Reading a Two-Helix Binder Against an ANTAR Domain, One Replacement at a Time

The target is an ANTAR domain-containing protein from Pseudomonas, and the sequence used here may be only one domain of it. ANTAR domains are best known as RNA-binding modules in bacterial regulators.

Target sequence: MSEDSEKVLRMALKGVLGAARDLHLDLDELTEAAIRLMVREKRYDSNDVTEAAVAIEMAVDTLPPW

The binder is a minibinder of 84 residues, whose first two helices face the target.

Starting binder sequence: MSRRERILRRIRELRIMGPLLIIRMLRRIRRKREQAPPGDPAVEAAIAETIRLYTWLLDNIERELAELRAELARVGGGGDDEEA

Structure prediction before any mutation:
């Protein structure tokens, strides 16, 4: 039902992370900062923040090697 | 898909998520230490913050697992009335 939307969003996330790597940003620091930012947003449900954190980690793990 | 099948699938997903977060946390700790002199106070403080962050994430996973296991027991309780 929303599988196509999830695929596109995952593709976009990987694109941003891959570009950040190409720009020589430290992906470990970047992704940790992103997760901390989401945790700080008290309006987000804690289970959703955890799911988003895992999605970021999986996106980094599946980036193509350069 | 039935409610029971959805609960079981979610439990399986959560059980995969925990180890991924642990592995990632440990790799980040190792990388932070490799980039600084041994015992650097700023690095050790950053490591403590990383541990607090991932502990919070892991606690959320454990809480959701506990809730799903309780719900699964109610679904599998035989003959009980779902709307009651």
């Amino acid at each position: 039902m929303s599988e196509d939307s999830e695929k596109v969003l995952r593709m976009a996330l990987k694109g941003v992370l891959g570009a950040a790597r190409d720009l020589h940003l430290d992906l470990d620091e970047l992704t940790e900062a992103a997760i901390r930012l989401m945790v700080r947003e008290k309006r987000y449900d804690s289970n959703d923040v955890t799911e988003a954190a895992v999605a970021i980690e999986m996106a980094v793990d599946t980036l193509p090697p350069w | 898909m039935s409610r029971r099948e959805r609960i079981l699938r979610r439990i399986r997903e959560l059980r995969i998520m925990g180890p991924l977060l642990i592995i990632r946390m440990l790799r980040r700790i190792r990388r932070k230490r490799e980039q600084a002199p041994p015992g650097d106070p700023a690095v050790e403080a950053a490591i403590a913050e990383t541990i607090r962050l991932y502990t919070w994430l892991l606690d959320n996973i454990e809480r959701e697992l506990a809730e799903l296991r309780a719900e699964l027991a109610r679904v599998g309780g035989g003959g009980d009335d779902e709307e009651a």

The site lies mostly on target helices and has two characters. One is acidic: Asp26, Asp28, Glu29, Glu32, Glu51, Glu57 and Asp61. The other is largely nonpolar: Ile35, Val39, Val49, Ala53, Val54 and Met58, with Thr50 and Ser46 close by. The starting binder answers in kind. On its helix 1, Arg10, Arg24, Arg28, Arg31 and Lys32 form salt bridges with the acids, while Met17, Leu20 and Leu21 lie against Thr50, Val54 and Met58. On its helix 2, Leu53, Trp56, Leu57 and Ile61 cover the nonpolar part, and Thr50, Tyr54 and Asn60 add hydrogen bonds.

Every structure and every effect on binding described here is computed; none has been measured. Each design is compared with the reference, meaning the best design so far by prediction, which at the outset is the starting binder.

Consider Leu21 to Glu, on helix 1. Leu21 rests against the target's Val54. If this replacement were made, would you call the result a stronger or weaker binder? Much weaker, by prediction, so the reference stays as it is. The model no longer settles on a confident pose, so no new contacts can be read. A likely reason is that a charged side chain is a poor partner for nonpolar Val54, and a negative one also suits an acidic site badly.

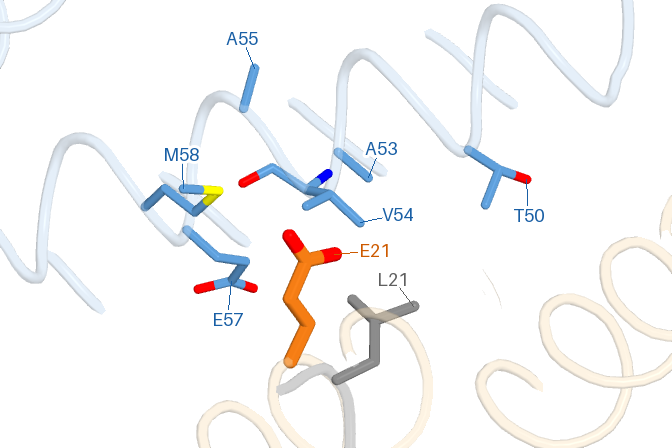
Leu21 to Glu laid onto the earlier design's pose, near target residues Thr50, Val54, Glu57 and Met58, with the old side chain gray, the new one orange and the target's residues blue. In every panel, a dashed line is a polar contact in that particular model; some don't hold up in repeat predictions, and the text doesn't count them.

Next take Arg24 to Lys, also on helix 1. Arg24 lies against the target's Glu57 and forms salt bridges with Glu57 and Asp61. Does the Lys24 variant outperform the reference at binding? Yes, it is predicted to outperform it, and Lys24 is carried forward. Lys24 still lies against Glu57 and keeps the salt bridge with Asp61, but not the one with Glu57. Nearby, Arg28 gains a salt bridge with Asp28 and contact with Thr31 while losing its hydrogen bond to Thr31, and Leu20 loses its contact with Met58. The positive charge this acidic patch favors is preserved, but the contacts do not show why lysine should do better than arginine.

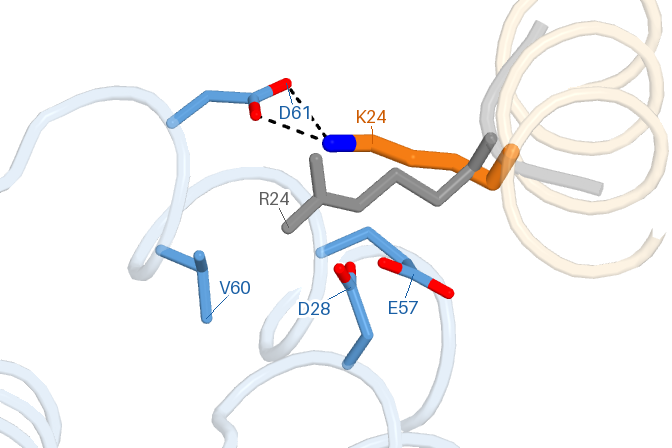
Arg24 to Lys, with target residues Asp28, Glu57 and Asp61.

Now Arg28 to His, one helical turn further along helix 1. In the reference, Arg28 lies against the target's Asp28 and Thr31 and forms salt bridges with Asp28 and Glu57. Would this replacement tighten or loosen the grip on the target? Loosen it, and by a large margin, according to the prediction; Arg28 remains in the reference. His28 still touches Asp28 and forms a hydrogen bond to Glu57, but both salt bridges are gone. Histidine is mostly uncharged at neutral pH, so the loss of positive charge between two acids is a plausible cause.

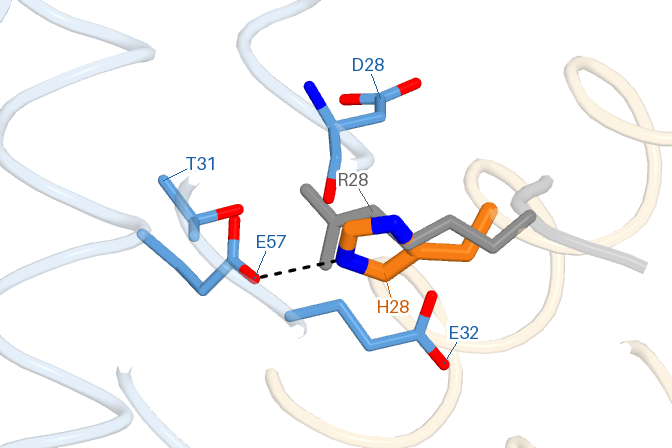
Arg28 to His, with target residues Asp28, Thr31, Glu32 and Glu57.

Three replacements come together in the next design: Met17 to Tyr and Arg28 to His on helix 1, and Glu64 to His on helix 2. Met17 lies against the target's Thr50 and Val54, Arg28 makes the contacts just described, and Glu64 touches Asn47. Suppose you need a binder at least as good as the reference. Does this variant clear that bar? No, it is predicted to fall short, and none of the three is kept. Yet new contacts are plentiful. Tyr17 reaches Val54, Glu57, Met58 and Asp61, with a hydrogen bond to Asp61; His28 forms hydrogen bonds to Glu29 and Glu32; His64 forms them to Asn47 and Glu51. Meanwhile Lys24 loses its contact with Glu57 and its salt bridge with Asp61. Those losses, along with the charge lost at position 28, may outweigh the gains, but the design cannot say which replacement is responsible.

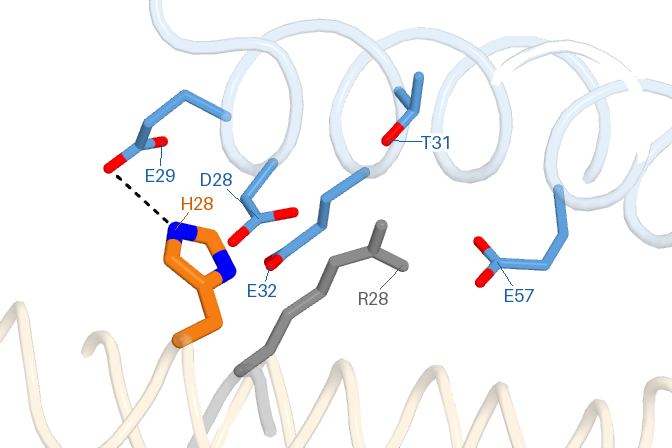
Arg28 to His in the design that also carries Met17 to Tyr and Glu64 to His, with target residues Asp28, Glu29, Glu32 and Glu57.

Another trio follows: Arg27 to Leu and Arg28 to Lys on helix 1, and Gly77 to Glu in the loop after helix 2. Arg27 forms a salt bridge with the target's Asp28, Arg28 bridges Asp28 and Glu57, and Gly77 has no steady contact. If these replacements were made, would the result be a stronger or weaker binder? Neither; it is predicted to be comparable to the reference, which is left unchanged. Lys28 keeps a salt bridge with Glu57 and adds a hydrogen bond to Thr31, while Leu27 and Glu77 touch nothing steadily. Lys24 gains a salt bridge with Glu57, and Arg31 loses one with Asp26. One reading is that lysine at position 28 retains the useful positive charge, though effects within the trio could also cancel.

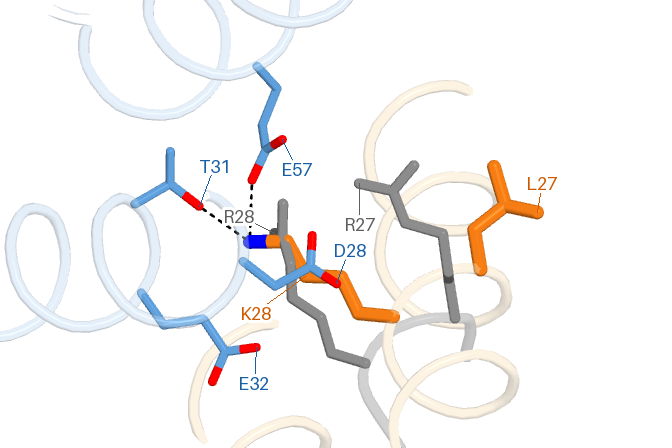
Arg28 to Lys and Arg27 to Leu, with target residues Asp28, Thr31, Glu32 and Glu57.

Leu20 to Ile is a subtler change on helix 1. In the reference, Leu20 only grazes the target's Val54, Glu57, Met58 and Asp61. Does the Ile20 variant outperform the reference at binding? No, the two are predicted to perform alike, and Leu20 stays. Ile20 lies against Met58, and Met17 picks up contact with Glu51. Leucine and isoleucine are nearly the same size and equally nonpolar, which probably explains the small effect.

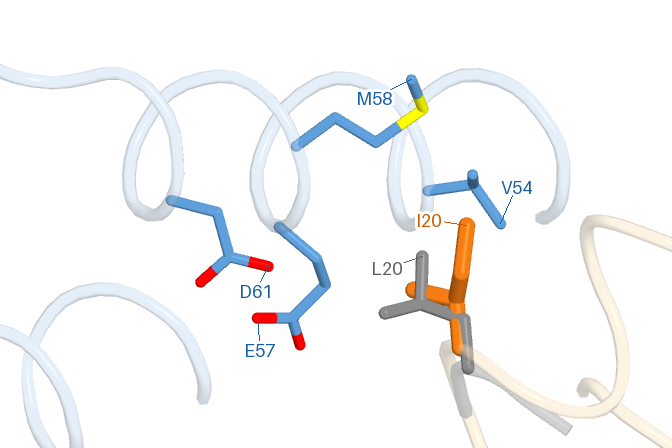
Leu20 to Ile, with target residues Val54, Glu57, Met58 and Asp61.

The next design combines Glu13 to Leu, Leu20 to Phe and Arg28 to His, all on helix 1. Glu13 has no steady contact with the target, Leu20 makes only the light contacts just listed, and Arg28 holds its salt bridges with Asp28 and Glu57. Would these replacements tighten or loosen the grip on the target? Tighten it, the prediction says, and all three join Lys24 in the reference. Phe20 now lies firmly against Val54, Glu57 and Met58. His28 touches Asp28 and Glu32 and forms a hydrogen bond to Glu57, while Leu13 just grazes Glu51. Since His28 alone is predicted to be costly, the benefit more likely comes from the other two, perhaps from the larger nonpolar surface of phenylalanine. Neither has been tested alone, however, so the credit stays shared.

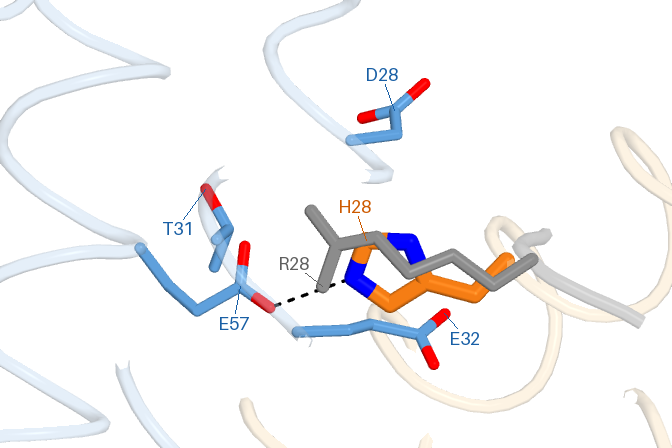
Arg28 to His in the design that also carries Glu13 to Leu and Leu20 to Phe, with target residues Asp28, Thr31, Glu32 and Glu57.

From this new reference, consider Phe20 to Lys and Lys32 to His on helix 1, together with Leu57 to Tyr on helix 2. Phe20 covers the target's Val54, Glu57 and Met58; Lys32 forms salt bridges with Glu29 and Glu32; Leu57 lies against Ile35, Thr50 and Ala53. You need a binder at least as good as the reference. Does this variant clear that bar? No, it is predicted to fall far short, and the reference keeps all three residues. No confident pose emerges, so the new side chains cannot be assigned contacts. The design gives up nonpolar contact at position 20 and most of the positive charge at 32, either of which could hurt, and the blame cannot be divided.

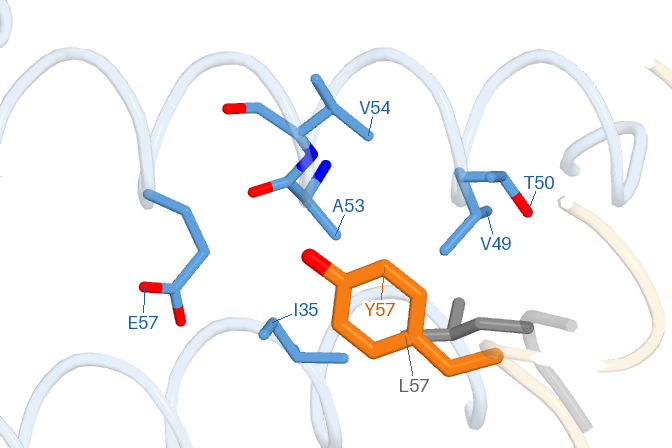
Leu57 to Tyr in the design that also carries Phe20 to Lys and Lys32 to His, with target residues Ile35, Thr50, Ala53 and Val54.

Met25 to Lys comes next, on helix 1 beside Lys24. Met25 has no steady contact with the target. If this replacement were made, would you call the result a stronger or weaker binder? Weaker, by prediction, so Met25 stays. Lys25 only grazes Asp28. A positive charge near an acid would ordinarily look helpful, and the contacts do not explain the decline.

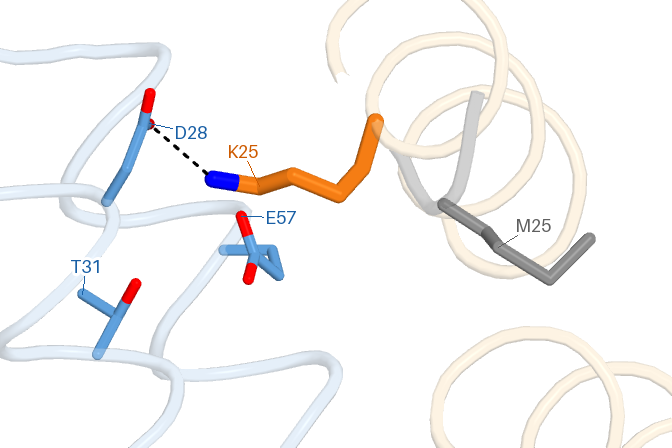
Met25 to Lys, with target residues Asp28, Thr31 and Glu57.

On helix 2, take Tyr54 to Glu. Tyr54 forms a hydrogen bond to the target's Glu57. Does the Glu54 variant outperform the reference at binding? No, it is predicted to underperform badly, and Tyr54 is retained. Glu54 sits near Glu57, and the whole pose shifts: His28 loses its hydrogen bond to Glu57, Leu57 its contact with Ile35, and Asn60 its contact with Ser46. Repulsion between two negative charges is the probable cause.

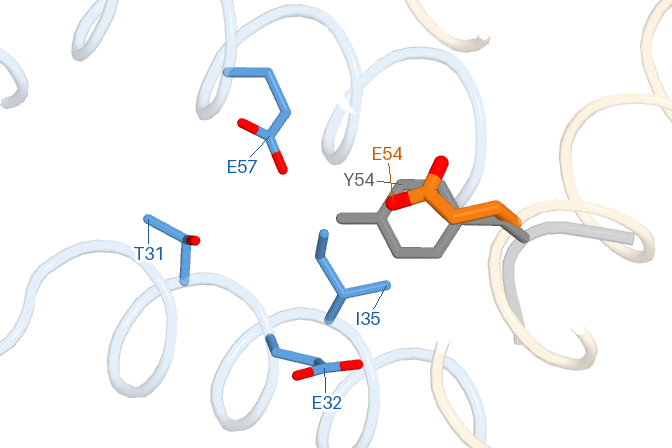
Tyr54 to Glu, with target residues Thr31, Glu32, Ile35 and Glu57.

Back on helix 1, consider Ile23 to Arg. Ile23 has no steady contact with the target. Would this replacement tighten or loosen the grip? Neither, likely; the prediction is about level, and Ile23 stays. Arg23 makes no steady contact either, which fits the lack of effect.

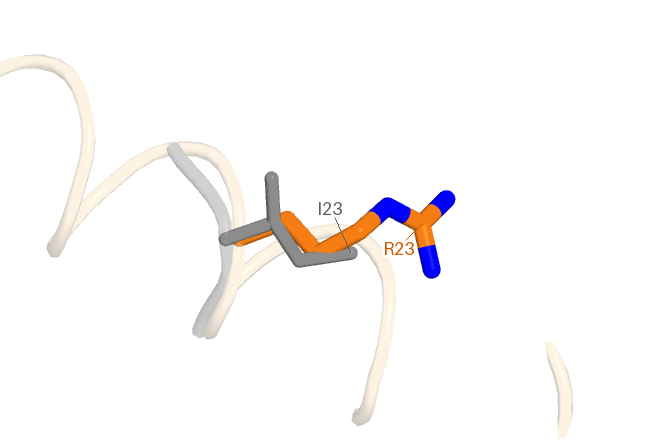
Ile23 to Arg, with no target residue close enough to be drawn.

Three replacements share the next design: Glu34 to Ala on helix 1, and Ala66 to Val and Ala70 to Val on helix 2. None of the old residues steadily touches the target. You need a binder at least as good as the reference. Does this variant clear that bar? Yes, it is predicted to match it, though the reference is not replaced. The new residues make no steady contact, so a level result is unsurprising.

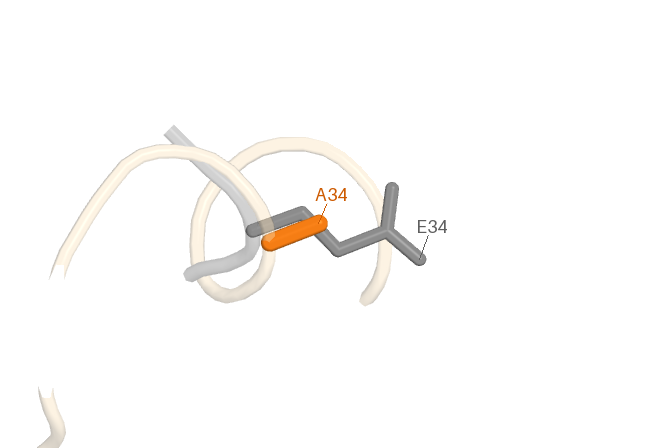
Glu34 to Ala in the design that also carries Ala66 to Val and Ala70 to Val, with no target residue close enough to be drawn.

Arg27 to Glu reverses a charge on helix 1, where Arg27 forms a salt bridge with the target's Asp28. If it were made, would the result be a stronger or weaker binder? Neither; it is predicted to be comparable, and Arg27 stays. Glu27 loses the salt bridge and sits near Asp61, another acid. Charge alone would suggest a penalty, so this salt bridge perhaps contributes little, in keeping with the level result when leucine stood here among other replacements.

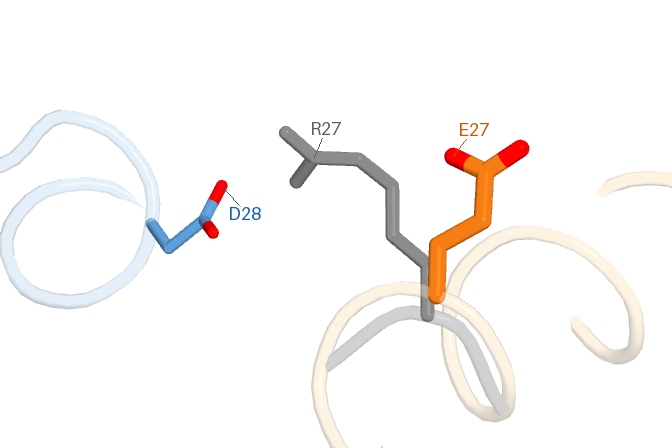
Arg27 to Glu, with target residue Asp28.

Gly76 to Asp lies near the end of helix 2, where Gly76 has no steady contact with the target. Does the Asp76 variant outperform the reference? No, they are predicted to perform alike, and Gly76 is kept. Asp76 also touches nothing steadily, so its charge probably has little to act on.

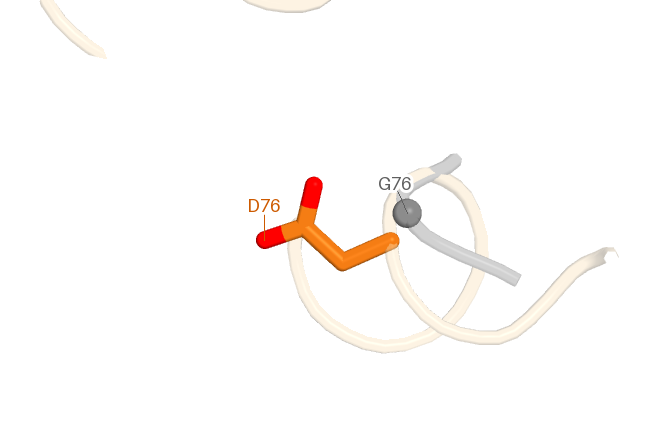
Gly76 to Asp, with no target residue close enough to be drawn.

Now Lys32 to Asn, on helix 1. Lys32 forms salt bridges with the target's Glu29 and Glu32. Would this replacement tighten or loosen the grip? Loosen it, by prediction, and Lys32 stays. Asn32 has no steady contact. Asparagine is polar but uncharged, so it cannot replace the two salt bridges, which is the likely reason.

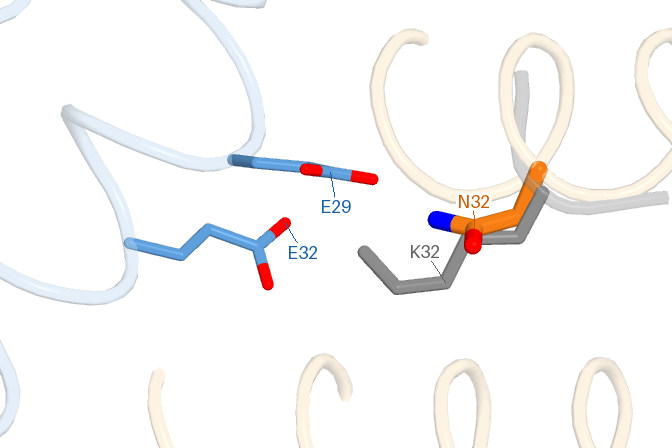
Lys32 to Asn, with target residues Glu29 and Glu32.

Gln35 to Arg sits near the end of helix 1, where Gln35 brushes the target's Asp26. You need a binder at least as good as the reference. Does the Arg35 variant clear that bar? Yes, it is predicted to match it, but not to surpass it, so Gln35 remains. Arg35 does form a salt bridge with Asp26. Arg31 already pairs with that acid, so a second positive charge may add little.

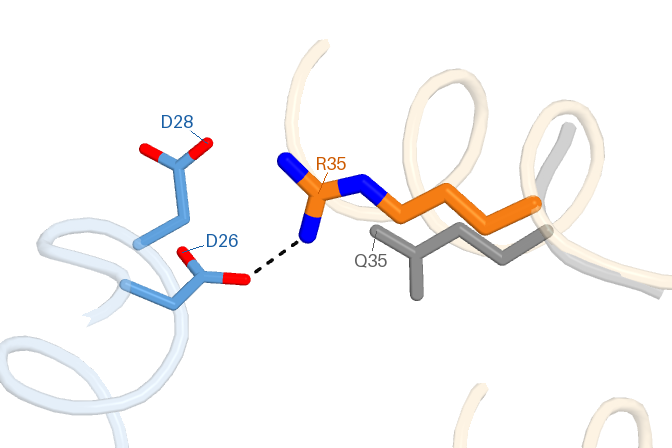
Gln35 to Arg, with target residues Asp26 and Asp28.

Last, take Ile61 to Arg, on helix 2, where Ile61 lies against the target's Thr50. If this replacement were made, would you call the result a stronger or weaker binder? Weaker, by prediction, and Ile61 stays. Arg61 makes no steady contact. Leu57 gains contact with Val49 and a hydrogen bond from its backbone to Thr50, but this does not make up the difference. The loss of a nonpolar side chain at this position is the likely reason.

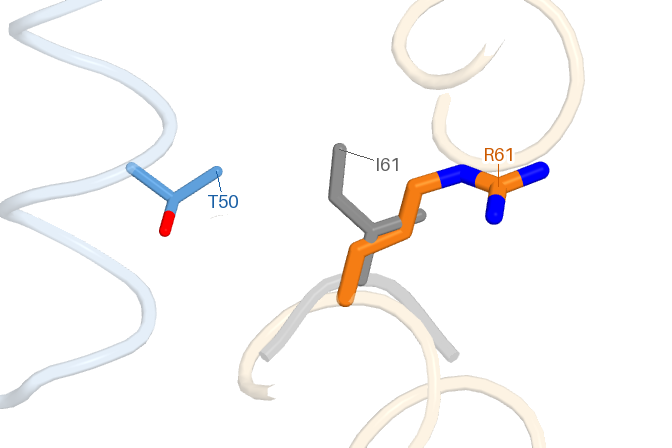
Ile61 to Arg, with target residue Thr50.

The best design overall is therefore the one carrying Leu13, Phe20, Lys24 and His28, and it is predicted to bind far better than the starting binder.

Final binder sequence: MSRRERILRRIRLLRIMGPFLIIKMLRHIRRKREQAPPGDPAVEAAIAETIRLYTWLLDNIERELAELRAELARVGGGGDDEEA

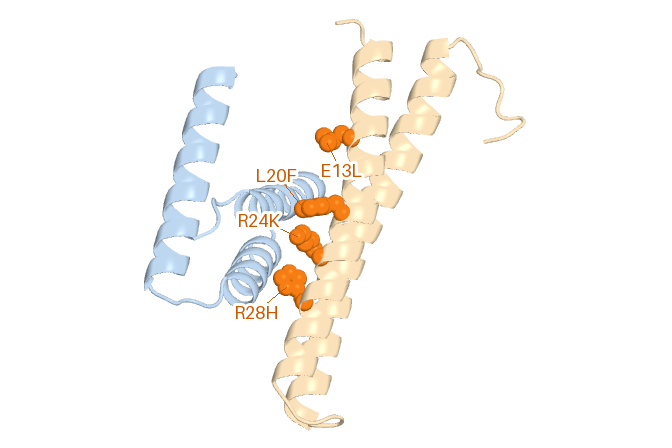
The whole final complex, with the target pale blue, the binder pale orange and the side chains that differ from the start shown as orange spheres.

What, then, does this target want from a binder? The predictions favor a nonpolar strip on helix 1, where Met17, Phe20 and Leu21 meet Val54 and its neighbors. Position 21 should stay nonpolar, since glutamate there is predicted to be very costly. Position 20 accepts leucine or isoleucine equally, and phenylalanine appears in the best design, though its own share of the gain is unproven. On helix 2, Leu53, Trp56, Leu57 and Ile61 continue the nonpolar cover; of these, only Ile61 has been tested alone, and a charged arginine is disfavored there.

Around that strip, the acids call for positive charge, but not equally everywhere. Lysine is favored at position 24, and Lys32 is worth keeping for Glu29 and Glu32. Arg10 and Arg31 also form salt bridges, but neither has been varied. Position 28 depends on context: histidine alone is disfavored, lysine is tolerated among other replacements, and histidine is accepted alongside Leu13 and Phe20. Position 27 seems indifferent to its charge, and an added arginine at 35 brings no predicted gain.

Tyr54 deserves protection, because a negative charge facing Glu57 is predicted to be very damaging. Away from the interface, changes at positions 23 and 76 make little difference, as do those at 34, 66 and 70 when made together. Met25 is a caution: it has no steady contact, yet lysine there is disfavored for reasons the contacts do not reveal. The broad advice is to match nonpolar with nonpolar, set positive charge against the acids, keep negative charge away from them, and remember that a new contact does not guarantee a better predicted binder.